Minibinder design against a gammaproteobacterial nucleotidyltransferase

The surface in question is a patch of helices and loops on a nucleotidyltransferase from Gammaproteobacteria, mixing hydrophobic, polar and charged side chains. The binder is a 68-residue helical miniprotein. All structures and outcomes here are computed, and none is measured.

Target sequence: MPEQQLSVDVLRKALASLKKAVAKHKDEYVRDAAIRRFEYAYELTYQRLKYCLVQDEGIAQVRRLSRKDLIRLAAEKGLIENAAAWFDYHAARNEAYEHNDETAERIYLIAARFLPDANLLLAELERRNAKPG

Starting binder: MSRAERLERLEEEVERRGARIIFGLMRLADELAEEGDKEAAEAAERAYDEVMDEAADILEELARRRRQ

Each candidate adds mutations to the baseline, the best design so far. Mutations always refer to binder residues. The first baseline is the starting binder, which has no reliable placement on the target.

Candidate 1. D30S shortens and neutralizes an acidic side chain in the first helix, where D30 has no assignable contacts. If this mutation is made, the binder is predicted to bind about equally well. Its placement remains uncertain, and the baseline stands.

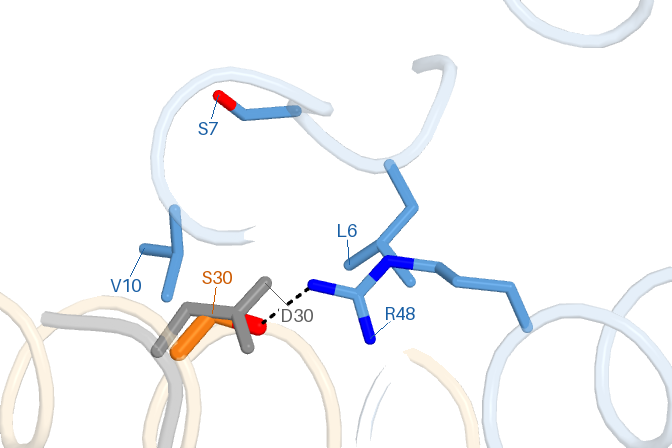
D30S with target L6, S7, V10 and R48, showing the old side chain in gray, the new one in orange and target residues in blue. In every panel, a dashed line is a polar contact in that particular model; the text goes by what most predictions agree on, which may be fewer bonds.

Candidate 2. R20I puts a branched hydrocarbon in place of a first-helix arginine with no known partner. The binder carrying it roughly matches the baseline in predicted binding. No dependable interface appears, and R20 stays.

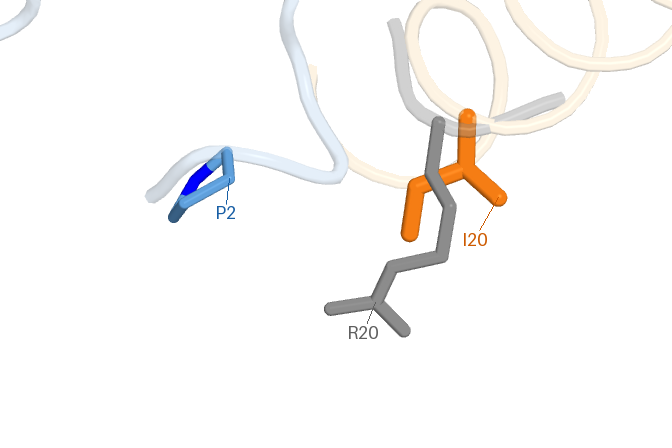
R20I with target P2.

Candidate 3. E15R reverses the charge of another first-helix residue whose contacts are unknown. This variant is expected to engage the target less strongly than the baseline does. Neither model is secure enough to explain why, and the mutation is dropped.

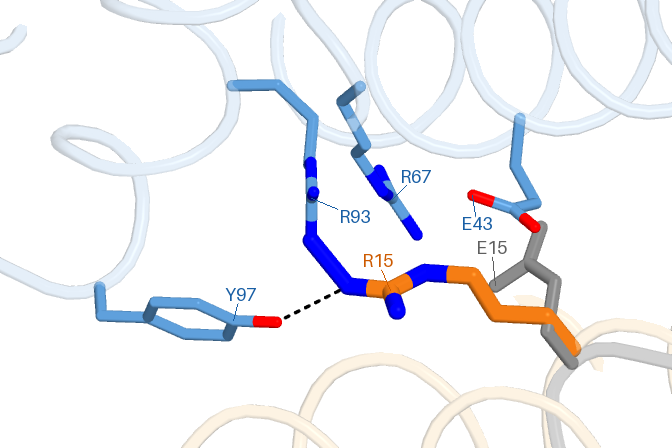
E15R with target E43, R67, R93 and Y97, the old binder overlaid on the new pose.

Candidate 4. E15V, E34S and E60L remove two glutamates from the first helix and one from the second, none with an established partner. Predicted verdict: impaired binder. The complex is still ill defined, so the loss has no structural explanation. The baseline is unchanged.

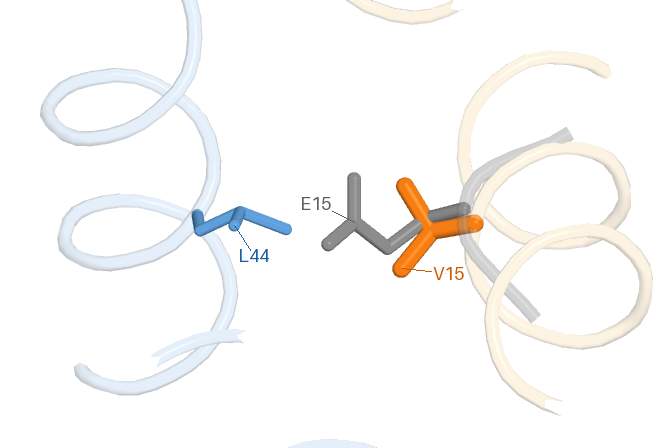
E15V with target L44, the old binder overlaid on the new pose.

Candidate 5. R27F exchanges a first-helix arginine, again without assignable contacts, for an aromatic ring. With it, the binder is expected to bind about as well as before. The ring finds no dependable site and is not kept.

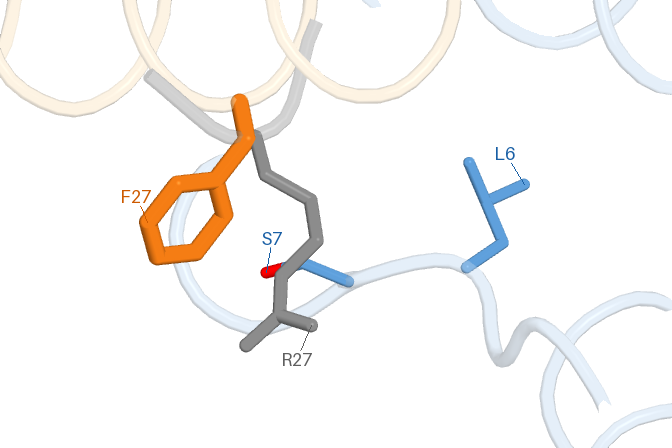
R27F with target L6 and S7.

Candidate 6. R9E, F23N and R27D make the first helix more acidic and remove a ring, all at positions with unresolved contacts. This binder underperforms the baseline in predicted binding. With its placement uncertain, no single cause can be identified, and all three mutations are discarded.

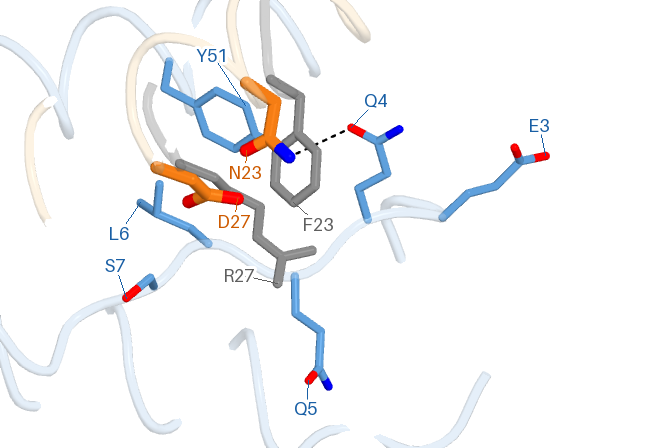
F23N and R27D with target E3, Q4, Q5, L6, S7 and Y51.

Candidate 7. E15Q and A19K alter the first helix and M52F the second, and none of the old residues has a defined partner. The variant is predicted to engage the target far more strongly and becomes the baseline. A credible interface now emerges. Binder F52 nestles among target K50, Y51, V54, I59, V62 and R63. Binder K19 lies along target V54 and I59 and hydrogen-bonds to the backbone of target Q55. Binder Q15 rests against target G58 and I59, hydrogen-bonding to the latter's backbone. A rigid ring in a largely nonpolar hollow, with polar bonds nearby, plausibly fixes the orientation, though this candidate cannot divide the credit.

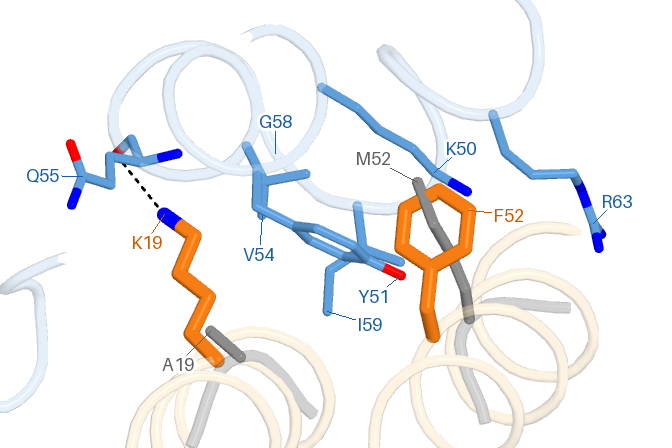
M52F and A19K with target K50, Y51, V54, Q55, G58, I59 and R63.

Candidate 8. F23M, L59R and E60Y are made together. In the baseline, binder F23 contacts target L6, Y51 and Q55, binder L59 leans on target I59 and A60, and binder E60 forms a salt bridge with target R63. With these mutations, the binder is predicted to bind far worse, so the baseline stands. The defined interface disappears. Losing a ring, putting charge against nonpolar residues and breaking an ion pair could each contribute.

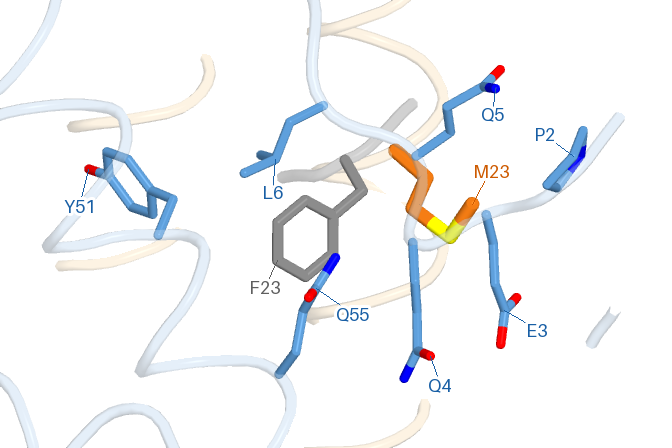
F23M with target P2, E3, Q4, Q5, L6, Y51 and Q55, the variant overlaid on the baseline pose.

Candidate 9. R27F is paired with L59R. Binder R27 only grazes target P2, while binder L59 covers target I59 and A60. This binder falls far short of the baseline in predicted binding and is set aside. It has no reliable placement. L59R, shared with candidate 8, is a reasonable suspect because arginine suits a hydrocarbon contact poorly, but it is never tested alone.

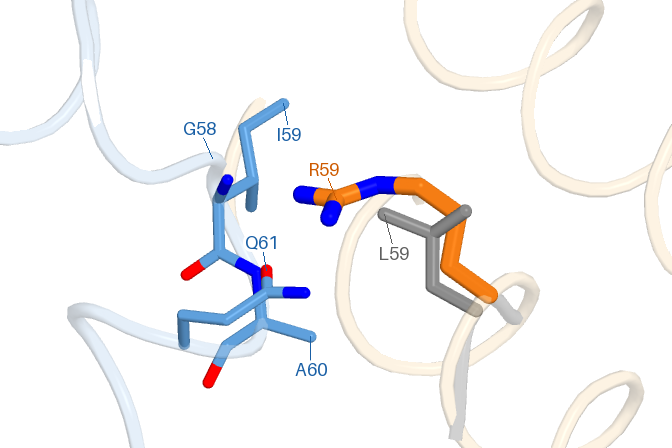
L59R with target G58, I59, A60 and Q61, the variant overlaid on the baseline pose.

Candidate 10. K19V and F23V shorten neighbors on one face of the first helix. Binder K19 reaches target V54, I59 and the Q55 backbone, and binder F23 meets target L6, Y51 and Q55. The variant is expected to engage the target far less strongly, and neither mutation is kept. Docking becomes uncertain again. Valine has neither lysine's hydrogen-bonding tip nor phenylalanine's broad face, and it favors helices less, any of which may matter.

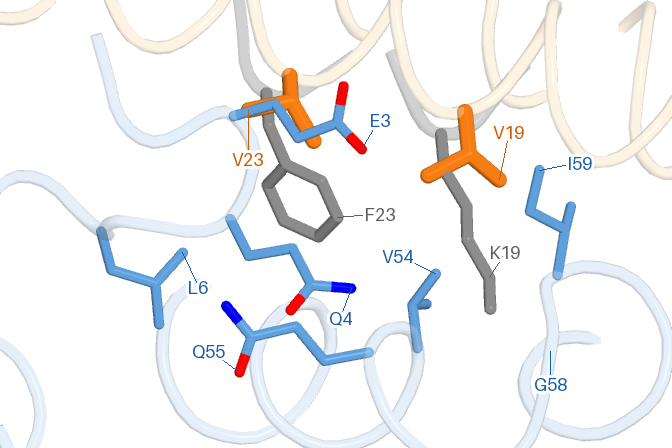
F23V and K19V with target E3, Q4, L6, V54, Q55, G58 and I59, the variant overlaid on the baseline pose.

Candidate 11. Q15W and R27V replace the glutamine that meets target G58 and I59 and the arginine that brushes target P2. Predicted verdict: greatly impaired binder. The model no longer settles on an interface. Tryptophan may be too bulky to reproduce glutamine's close approach to the target backbone, although R27V could also contribute. The baseline holds.

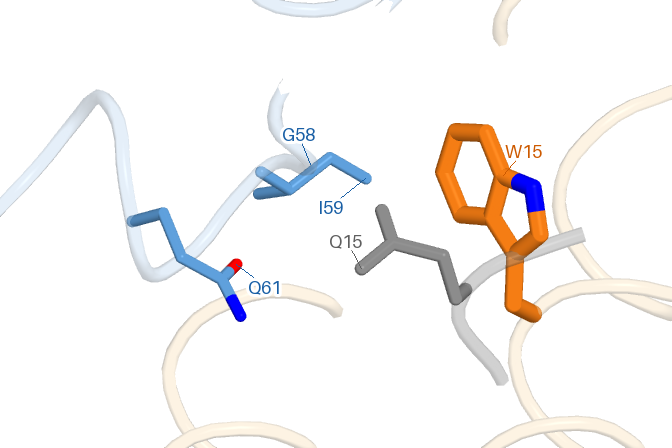
Q15W with target G58, I59 and Q61, the variant overlaid on the baseline pose.

Candidate 12. K19L and M26W change the lysine bonded to the target Q55 backbone and a methionine lying against target L6 and Y51. If both are made, predicted binding is far worse, and the baseline stays. Binder L19 still touches target V54 and I59 but loses the hydrogen bond, while binder W26 keeps the methionine's partners. Binder I22 and Y48 lose contact with target Y51, and binder D30 loses its hydrogen bond to target S7. A new salt bridge from binder E60 to target R64 does not compensate. The large indole may push the surfaces apart, but its effect cannot be separated from that of K19L.

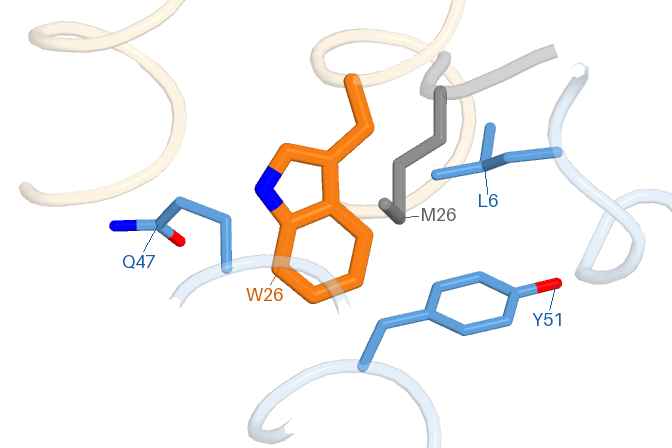
M26W with target L6, Q47 and Y51.

Candidate 13. The mutations are K19R, E34D and F52L. Binder K19 bonds to the target Q55 backbone, binder E34 pairs with target K13 while sitting near the like-charged target D9, and binder F52 occupies the hollow beside target Y51. This binder greatly underperforms the baseline in predicted binding and is discarded. No trustworthy complex remains. Each mutation preserves charge or hydrophobicity, which suggests that length and shape matter at one or more of these positions.

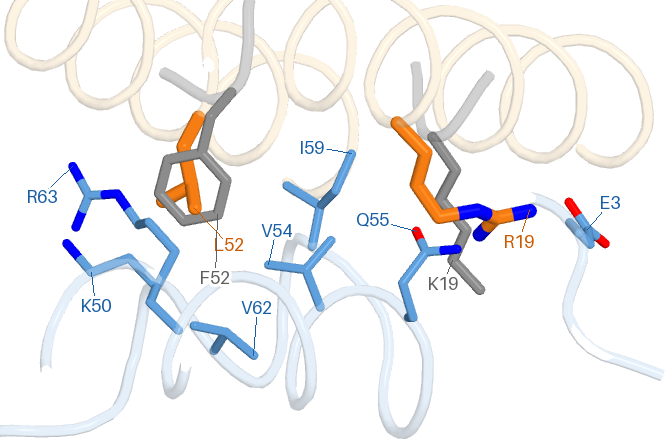
F52L and K19R with target E3, K50, V54, Q55, I59, V62 and R63.

Candidate 14. F52V alone shrinks the residue that contacts target K50, Y51, V54, I59, V62 and R63. The variant is predicted to engage the target far less strongly, so F52 is retained. Valine reaches only target I59 and R63. Nearby contacts shift: binder F23 trades target Q55 for Q5, binder Y48 and A56 pick up target K50 and A60 respectively, and binder D30 leaves target S7. This isolates position 52 as important, probably because the ring fills space that valine leaves empty. Leucine and methionine may share that shortcoming.

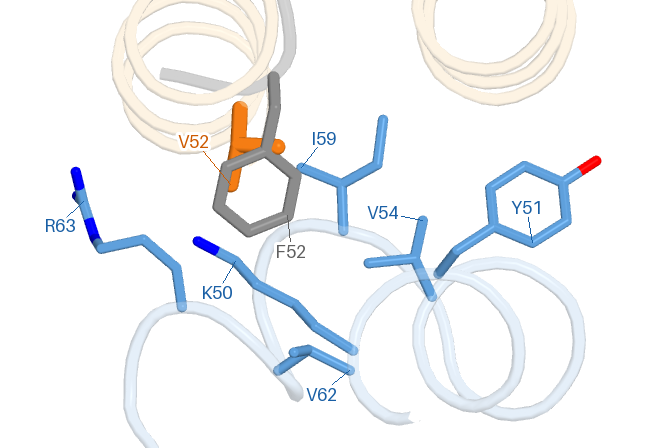
F52V with target K50, Y51, V54, I59, V62 and R63.

Candidate 15. A33V enlarges a first-helix alanine that only just reaches target V10. Predicted verdict: improved binder, and the new baseline. Binder V33 now sits firmly against target V10, and its added methyl groups probably close a small gap. The gain comes even though binder I22 loses contact with target I59 and binder Y48 loses a hydrogen bond to target Q47.

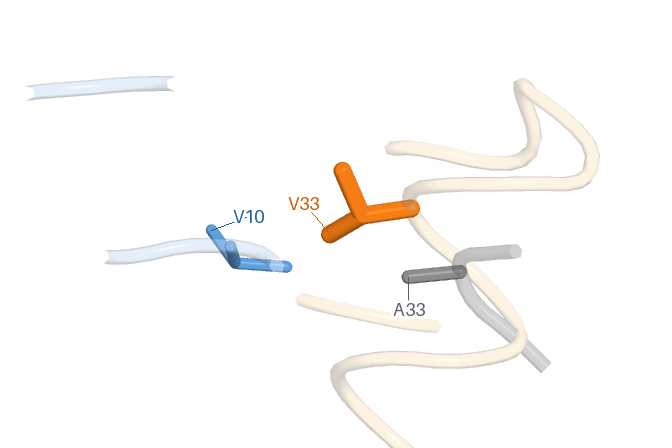
A33V with target V10.

Candidate 16. Q15E and M26F are combined. Binder Q15 meets target G58 and I59, and binder M26 now touches target L6, R48 and Y51. With both mutations, the binder is predicted to bind better, and both are carried forward. Binder E15 and F26 keep the same partners, including the hydrogen bond to the target I59 backbone. The two contacts lost in candidate 15 return, and binder R27 gains a hydrogen bond to the target E3 backbone. Phenylalanine may fit more snugly than methionine without tryptophan's bulk, though either mutation could account for the gain.

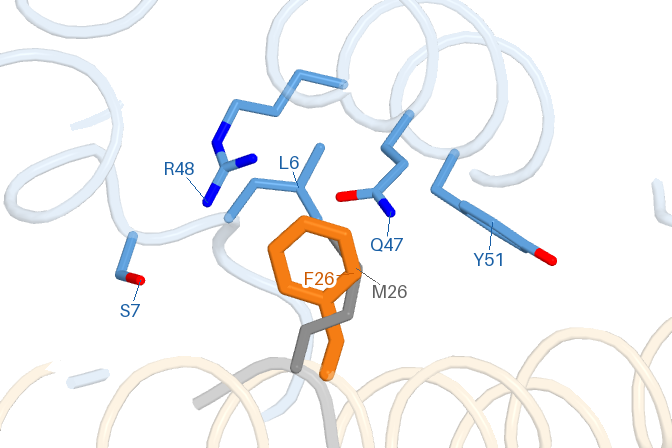
M26F with target L6, S7, Q47, R48 and Y51.

Candidate 16 is the best design overall, with a confidently modelled interface and far better predicted binding than the start. Position 15 is back to glutamate, so the net mutations are A19K, M26F, A33V and M52F.

Final binder: MSRAERLERLEEEVERRGKRIIFGLFRLADELVEEGDKEAAEAAERAYDEVFDEAADILEELARRRRQ

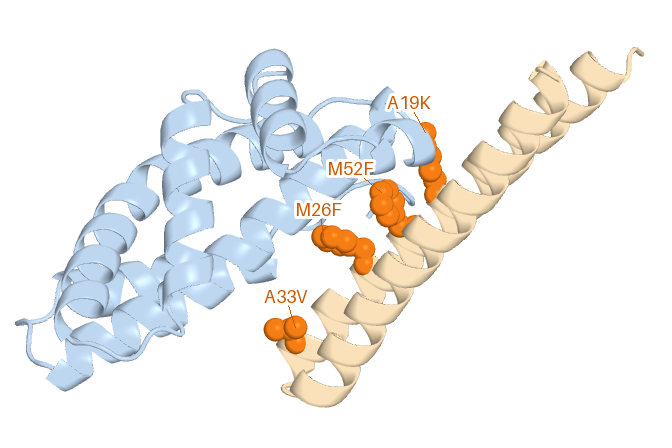
The whole final complex, with the target in pale blue, the binder in pale orange and side chains that differ from the start as orange spheres.

The predictions favor a binder that covers the nonpolar surface around target L6, Y51, V54 and I59. The best-supported choices, each tested alone, are phenylalanine at binder position 52 for the central hollow and valine at 33 against target V10. With less direct support, they favor phenylalanines at 23 and 26 over target L6 and Y51, and leucine at 59 against target I59 and A60.

Around this core, the models favor lysine at binder position 19 and glutamate or glutamine at 15, both bonding to target backbone. The final model also pairs binder D30 with target R48, binder D49 with target K50, binder R20 with target E3, and binder D53, D57 and E60 with target R63, though the individual value of these salt bridges is not established.

The clearest thing to avoid is shrinking binder F52. Tryptophan at 15 or 26, arginine at 59, and replacements for binder K19 or F23 also accompany poorer predicted binding, but only in combination with other mutations.